# A nanobody against a VRR-NUC domain-containing protein

Our target was a bacterial VRR-NUC domain-containing protein: MTEQQIQKEIIKYLESIGAYTIKTIRTNRAGTPDIIACLDGKFIAIEVKRKGNKPTPLQLAKIEQIRASGGIAFIAYSKDDVVKCLSGSF

The starting nanobody, numbered sequentially like the target, was: QVKLQQSGGGLVQPGGSLRLSCAASESTSGFAVLGWYRQAPGNQRELVATINIRGITKYADSVKGRFTISRDNAKNTVYLQMNNLEPGDTAVYYCNLEDALYPSEPENYWGQGTQVTVSS

This is the structural model for those sequences.
């Protein structure tokens, strides 16, 4: 699957559970995660990668900044990664 | 990296209450799951309660209605309120923090353990 196809599946899932989503296109900041969402009053940011690709150091640094500010941020290779992170069935 | 410091255990009579605390050295708001596990002598470690990033809770059947998990993100602390304690609740209780930067391979951090003893 392409990264764009994975992003589309993730956005569809997030919206199905009540999130307001934004797919980032251009921002004033380098390394901004691909998907931003508001769910349950929480700021969620997801960096999407194809299988075999790693996040860049800048992308990881932005995730840490978001987490330090009280947001939720992580790397997703599939919709299933997002489901695992957000579901209550760990 | 993340360090978890537990407190709040001890000796209590049956029917009594205790509140366990687990304070993290870093913000817990970005972590996927916070939880409490317990291990009695001769048994494997078992799940007691979890709370995820959405606030969804899960409890073992043996503690439902008696135990309540909660979190305070401002204090980076997770709590386990234990009411109507029974001798069968005697165990070492461990807090767990699950960091899911990569949700398919989460990293787990464990507290040092807190003894809870319920006896008359």
């Amino acid at each position: 699957m392409t990264e764009q196809q994975i992003q589309k599946e993730i956005i569809k899932y997030l919206e199905s559970i009540g999130a307001y989503t934004i797919k980032t296109i251009r921002t004033n900041r380098a390394g901004t995660p691909d998907i931003i969402a508001c769910l349950d009053g929480k700021f969620i940011a997801i960096e999407v990668k194809r299988k075999g690709n790693k996040p860049t150091p800048l992308q990881l640094a932005k995730i840490e900044q978001i987490r330090a500010s009280g947001g939720i941020a992580f790397i997703a290779y599939s919709k299933d990664d997002v489901v695992k992170c957000l579901s209550g069935s760990f | 990296q993340v360090k978890l410091q537990q407190s709040g255990g001890g000796l209590v009579q049956p029917g009594g209450s205790l509140r366990l605390s687990c304070a993290a050295s870093e913000s817990t708001s970005g972590f996927a799951v916070l939880g409490w596990y317990r291990q009695a002598p001769g048994n494997q470690r078992e799940l007691v309660a979890t709370i995820n990033i959405r606030g969804i809770t899960k409890y073992a059947d043996s503690v439902k209605g008696r135990f309540t998990i909660s979190r305070d993100n401002a204090k980076n602390t997770v709590y386990l309120q234990m009411n109507n304690l029974e001798p069968g609740d005697t165990a070492v209780y461990y807090c767990n923090l699950e960091d899911a930067l990569y949700p398919s391979e989460p990293e787990n951090y464990w507290g040092q353990g807190t003894q809870v003893t319920v006896s008359s």

Every structure and outcome here reflects a computer's prediction of the interface, and none was measured at the bench.

## The CDR3 loop

We began with L to H at position 101. The binder's leucine lay against target I63 and I75, and its backbone hydrogen-bonded to that of I75. This design was predicted to bind far more weakly than the parent sequence, at this point the starting nanobody. No reliable pose emerged, perhaps because a polar ring suits two isoleucines poorly.

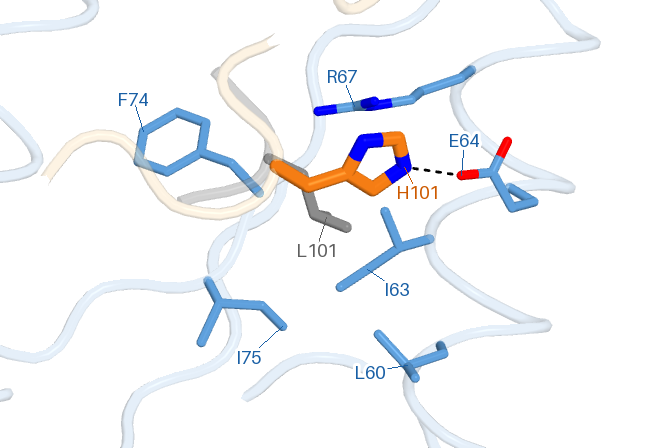
L to H at position 101 near target I63 and I75, with the old side chain gray, the new one orange and target residues blue. Throughout, dashed lines are the polar contacts of just the one model drawn; the description keeps to bonds found in a majority of the models.

Next came P to M at position 103, where the proline rested on target F74, D81 and C85. The variant was thought to be much less able to bind, and could not be placed with confidence. Methionine is hydrophobic too, so the proline's shape or stiffness probably mattered.

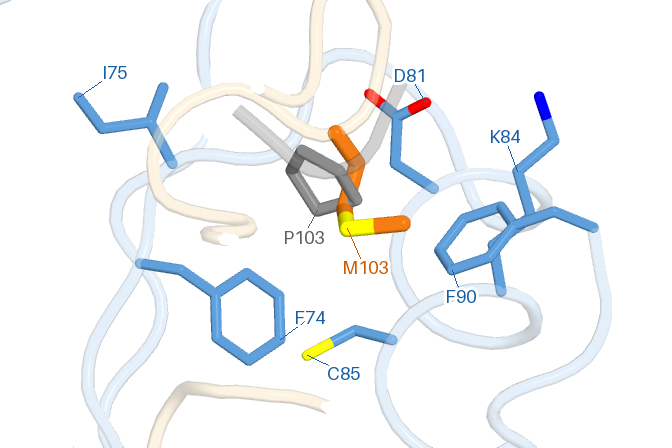
P to M at position 103, near target F74, D81 and C85.

Then we had S to F at position 27, L to G at 101 and Y to L at 102. S27 grazed target R67, L101 met I63 and I75, and Y102 covered P55, I75 and Y77. The thing to know is that these changes greatly weakened the predicted interaction. The pose became uncertain. Shrinking adjacent contact residues plausibly cost buried surface, though no change was isolated.

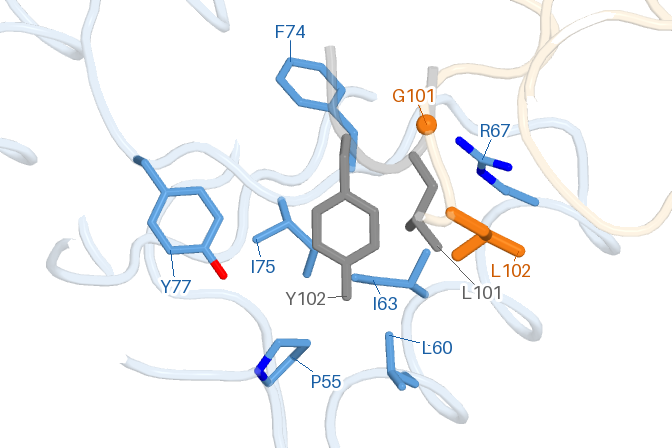
L to G at position 101 and Y to L at 102, laid onto the parent's pose near target P55, I63, I75 and Y77.

Another design combined S to W at position 27, I to H at 56 and P to Q at 103. S27 skimmed target R67, I56 had no lasting contact, and P103 sat on F74, D81 and C85. Modelled binding was far weaker, again without a dependable pose. Losing the proline may have been enough.

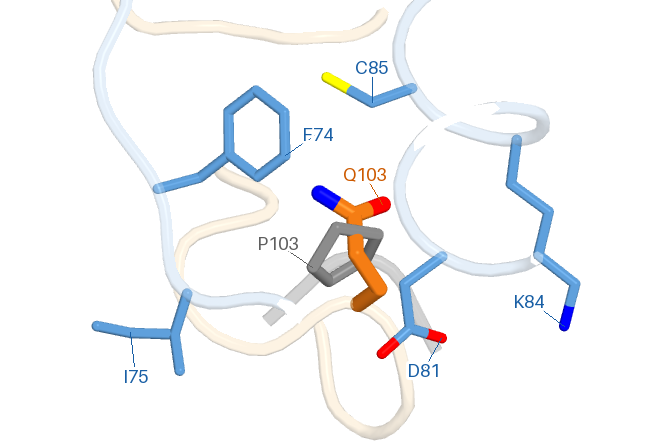
P to Q at position 103, near target F74, D81 and C85.

## CDR1 and its neighboring loops

With the starting sequence still the parent, we came to S to Y at position 29, G to E at 30 and A to V at 32. S29 touched target G70 and hydrogen-bonded to its backbone, G30 brushed R67 and G71, and A32 met F90. The variant was expected to be less able to bind. Y29 and V32 made no stable contacts, E30 only grazed R67, and hydrogen bonds from binder N52 to target S87 and binder S104 to target D81 disappeared. The added bulk may have unseated the loops.

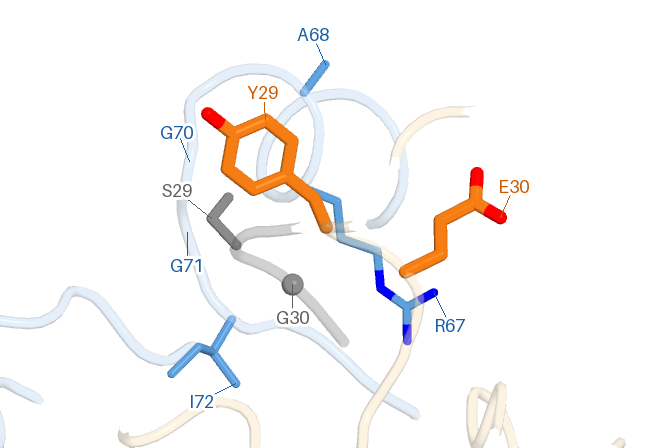
S to Y at position 29 and G to E at 30, near target R67, G70 and G71.

Now consider S to Y at position 27, D to T at 99 and S to G at 104. S27 lightly touched target R67, D99 formed a salt bridge with it, and S104 hydrogen-bonded to D81. These changes left the predicted interaction about the same, and were not kept. Both polar links vanished, as did L101's contact with I63 and its backbone bond to I75. However, binder S29 shifted from G70 to R67, and binder F31 reached R67 and F74, which may have compensated.

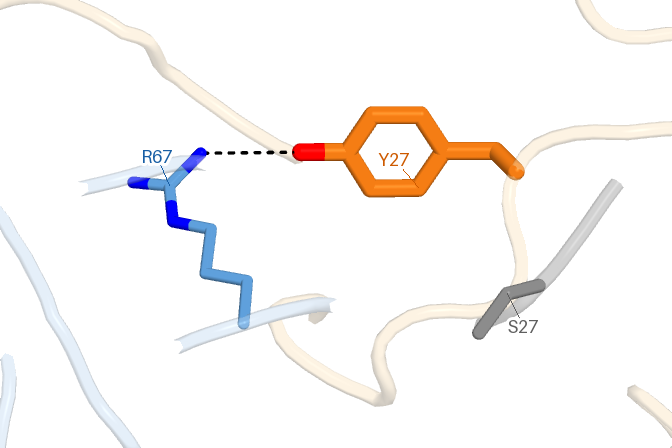
S to Y at position 27 near target R67, with the old binder laid onto the new pose.

## Contacts in CDR2 and CDR3

We evaluated R to K at position 54. The arginine lay along target L39 and L86 and formed a salt bridge with D40. This binder was predicted to bind more weakly than the parent sequence. Lysine retained only the L86 contact, suggesting that charge alone could not replace arginine's reach and broad, flat tip.

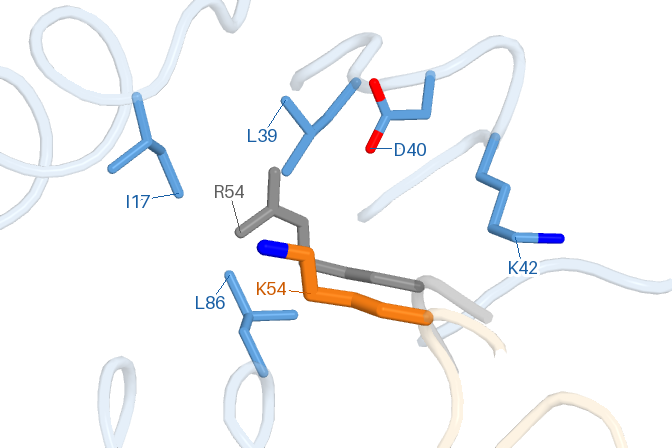
R to K at position 54, near target L39, D40 and L86.

The next changes were G to P at position 30, I to Q at 53 and I to T at 56. G30 skimmed target R67 and G71, I53 nestled against I72, C85 and L86, and I56 had no consistent partner. The variant was thought to be far less able to bind, and its placement was unresolved. A polar amide on a greasy patch, or a proline constraining CDR1, could have been responsible.

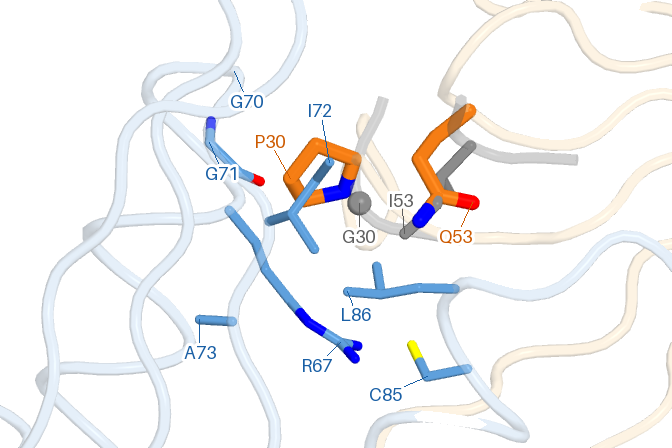
I to Q at position 53 and G to P at 30, laid onto the parent's pose near target R67, G71, I72 and L86.

Then came P to N at position 103, replacing the ring that met target F74, D81 and C85. This sharply weakened the computed interaction and left no trustworthy pose. Asparagine is close to proline in size, so compactness alone seemed insufficient.

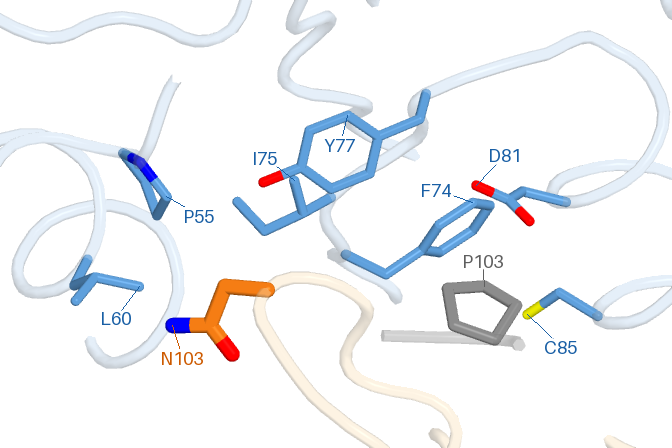
P to N at position 103, laid onto the parent's pose near target F74, D81 and C85.

## Around target R67 and the nearby strand

We evaluated S to A at position 29, G to S at 30 and A to M at 32. S29 had its hydrogen bond to target G70, G30 lightly met R67 and G71, and A32 touched F90. This design was predicted to bind more strongly, and it became the parent sequence.

A29 still touched G70, without the hydrogen bond. S30 lay against R67 and hydrogen-bonded to it and to the backbones of G71 and A73, while M32 reached K84 and C85. A small hydroxyl can satisfy backbone groups in tight spaces, and methionine can bend along a helix. Either or both may have helped.

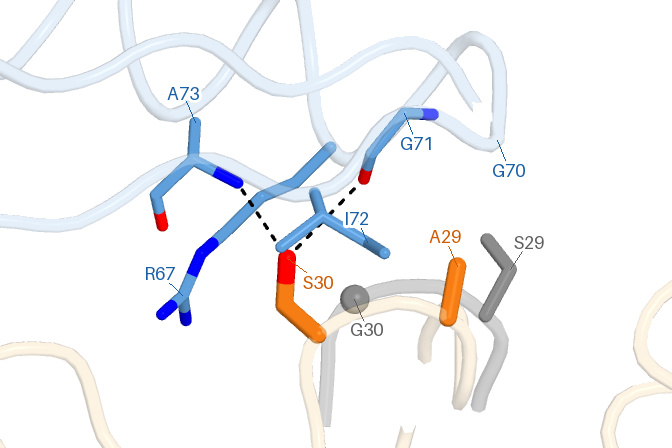
G to S at position 30 and S to A at 29, near target R67, G70, G71 and A73.

On that new parent came L to E at position 101, where leucine met target I63 and I75. The variant was expected to be much less able to bind. The backbone bond to I75 survived, but the side-chain packing did not. As with histidine, a polar group seemed ill suited to this hydrophobic spot.

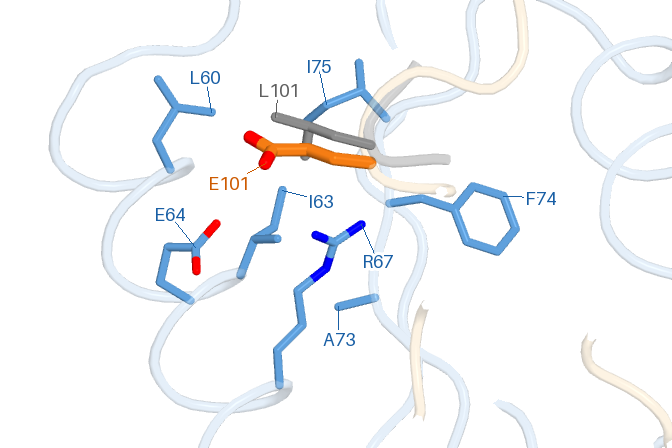
L to E at position 101, near target I63 and I75.

Next was S to E at position 30, replacing the serine bonded to target R67, G71 and A73. This weakened the modelled interaction. Glutamate touched R67 without forming a salt bridge, the serine's hydrogen bonds were gone, and binder A29 left G70. Opposite charge apparently could not make up for poorer geometry.

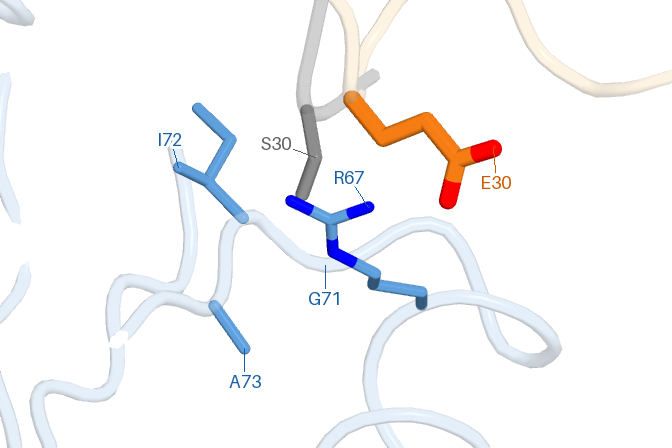
S to E at position 30, near target R67, G71 and A73.

We evaluated P to K at position 103, the proline beside target F74, D81 and C85. Predicted binding was far weaker than the parent's, with no credible pose despite the acidic D81 nearby. Every replacement had removed the ring, which likely both fitted the surface and held CDR3 in shape.

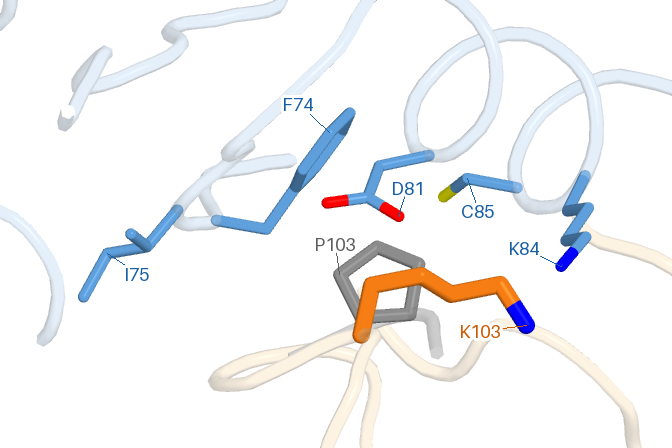
P to K at position 103, near target F74, D81 and C85.

Then came S to F at position 30, again replacing the hydrogen-bonding partner of target R67, G71 and A73. The variant was thought to be less able to bind. Phenylalanine leaned on R67 but made none of those bonds. Together with glutamate, it suggested that this site suited a short hydrogen-bond donor.

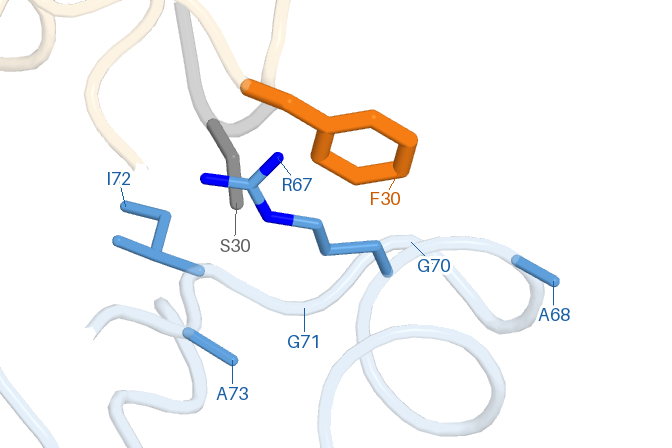
S to F at position 30, near target R67, G71 and A73.

## The hydrophobic patches beside target C85

The following design carried A to S at position 29, A to L at 100 and L to I at 101. A29 touched target G70, A100 grazed R67, F74 and C85, and L101 met I63 and I75. The changes weakened the predicted interaction. S29 still touched G70, and L100 gained C85 while binder M32 lost it. I101 kept I63 and the backbone bond but no longer nestled against I75. Crowding at C85 or isoleucine's different branching might explain the decline.

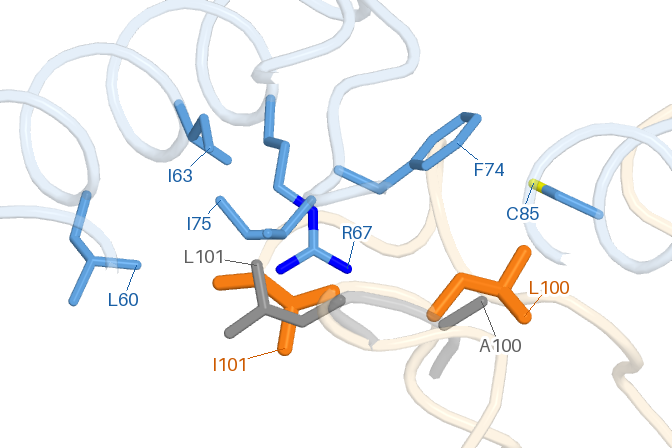
L to I at position 101 and A to L at 100, near target I63, I75 and C85.

We evaluated A to S at position 29, I to K at 53 and A to Y at 100. A29 met target G70, I53 covered I72, C85 and L86, and A100 brushed R67, F74 and C85. This binder was predicted to bind far more weakly.

There were new contacts: S29 bonded to the R67 backbone, Y100 reached C85 and F90, and L101 touched L60. But K53 kept only I72, and binder S30, M32 and N52 lost links to A73, K84 and S87, respectively. A charge on the hydrophobic patch was one plausible cause, and tyrosine's bulk another.

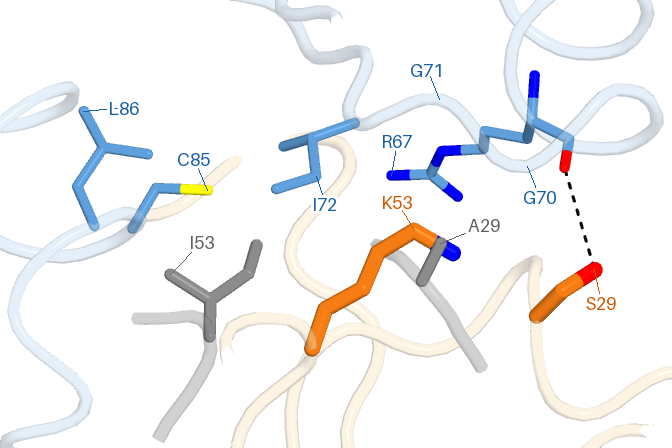
I to K at position 53 and A to S at 29, near target G70, I72, C85 and L86.

## CDR2 and the target's C-terminal tail

Next came T to M at position 57, where threonine only brushed target F90. The variant was expected to be about as able to bind as the parent sequence, which stayed in place. Methionine found no lasting contact, so its extra length apparently added nothing.

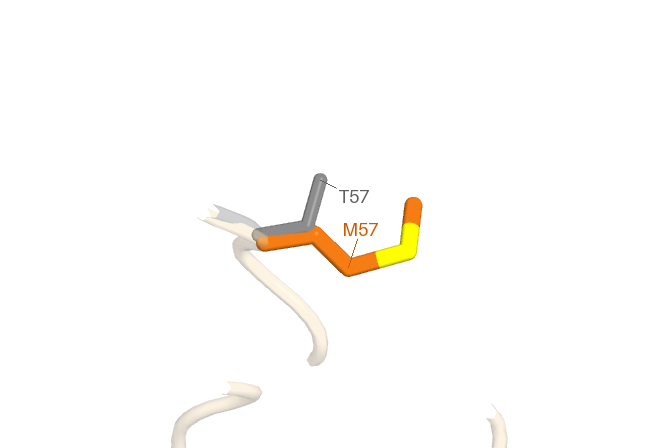
T to M at position 57, with no target residue close enough to draw.

Then we had T to V at position 57, replacing the same threonine at the fringe of target F90. This left the computed interaction essentially unchanged, and was not carried forward. Valine also stayed clear of the target, suggesting a peripheral position.

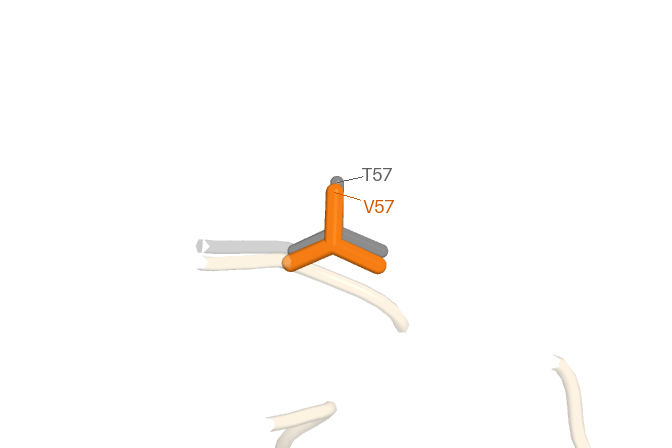
T to V at position 57, with no target residue near enough to show.

We evaluated T to A at position 50, where threonine had no persistent contact with the target. This design was predicted to bind more strongly and became the parent sequence. A50 and binder N52 now met target F90, binder I56 reached G88, and binder R54 hydrogen-bonded to the L86 backbone. The smaller side chain probably made room for the target's tail to settle against CDR2.

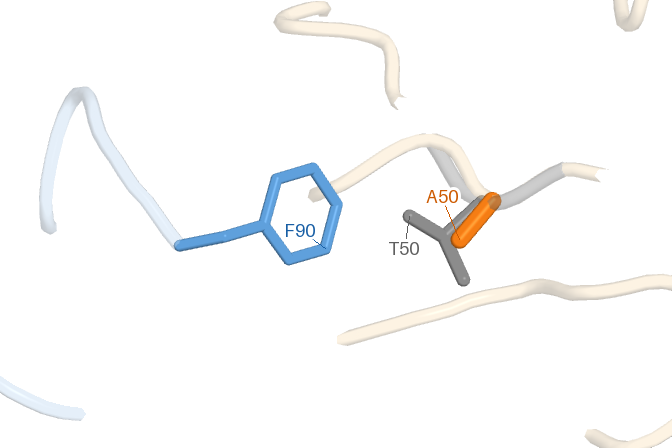
T to A at position 50, near target F90.

## The whole interface

That last design was the best overall, with a confidently modelled interface and far better predicted binding than the start. It carried S to A at position 29, G to S at 30, A to M at 32 and T to A at 50.

Its sequence was: QVKLQQSGGGLVQPGGSLRLSCAASESTASFMVLGWYRQAPGNQRELVAAINIRGITKYADSVKGRFTISRDNAKNTVYLQMNNLEPGDTAVYYCNLEDALYPSEPENYWGQGTQVTVSS

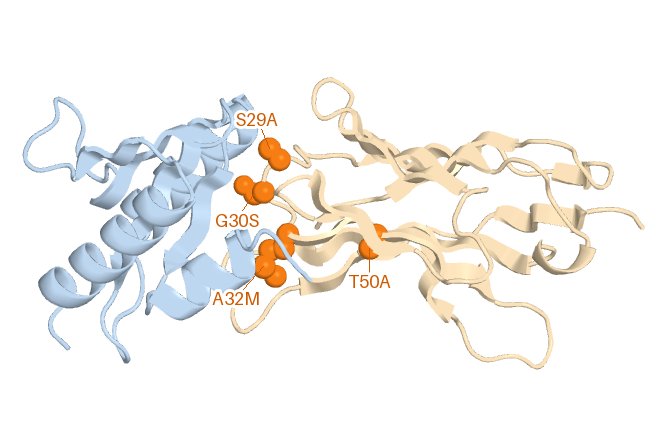
The final complex, with the target pale blue, the binder pale orange and side chains differing from the start as orange spheres.

So what did this target want? In CDR3, the predictions favored leucine at binder position 101 against target I63 and I75, and proline at 103 against F74, D81 and C85. Y102 covered I75 and Y77, though it was never changed alone. The polar links from binder D99 and S104 appeared replaceable when other contacts formed.

In CDR1, they favored a small hydroxyl at position 30 to bond with target R67, G71 and A73, accompanied by alanine at 29 and methionine at 32. In CDR2, they favored arginine at 54 for target D40 and a small residue at 50 to accommodate F90. A hydrophobic residue at 53 also seemed preferred, on evidence from combined changes, while position 57 mattered little.

The predictions argued against replacing P103, putting polar or charged groups at 101 and probably 53, enlarging S30, or trading R54 for lysine. Large residues at 100 were also suspect, although they were only seen alongside other changes.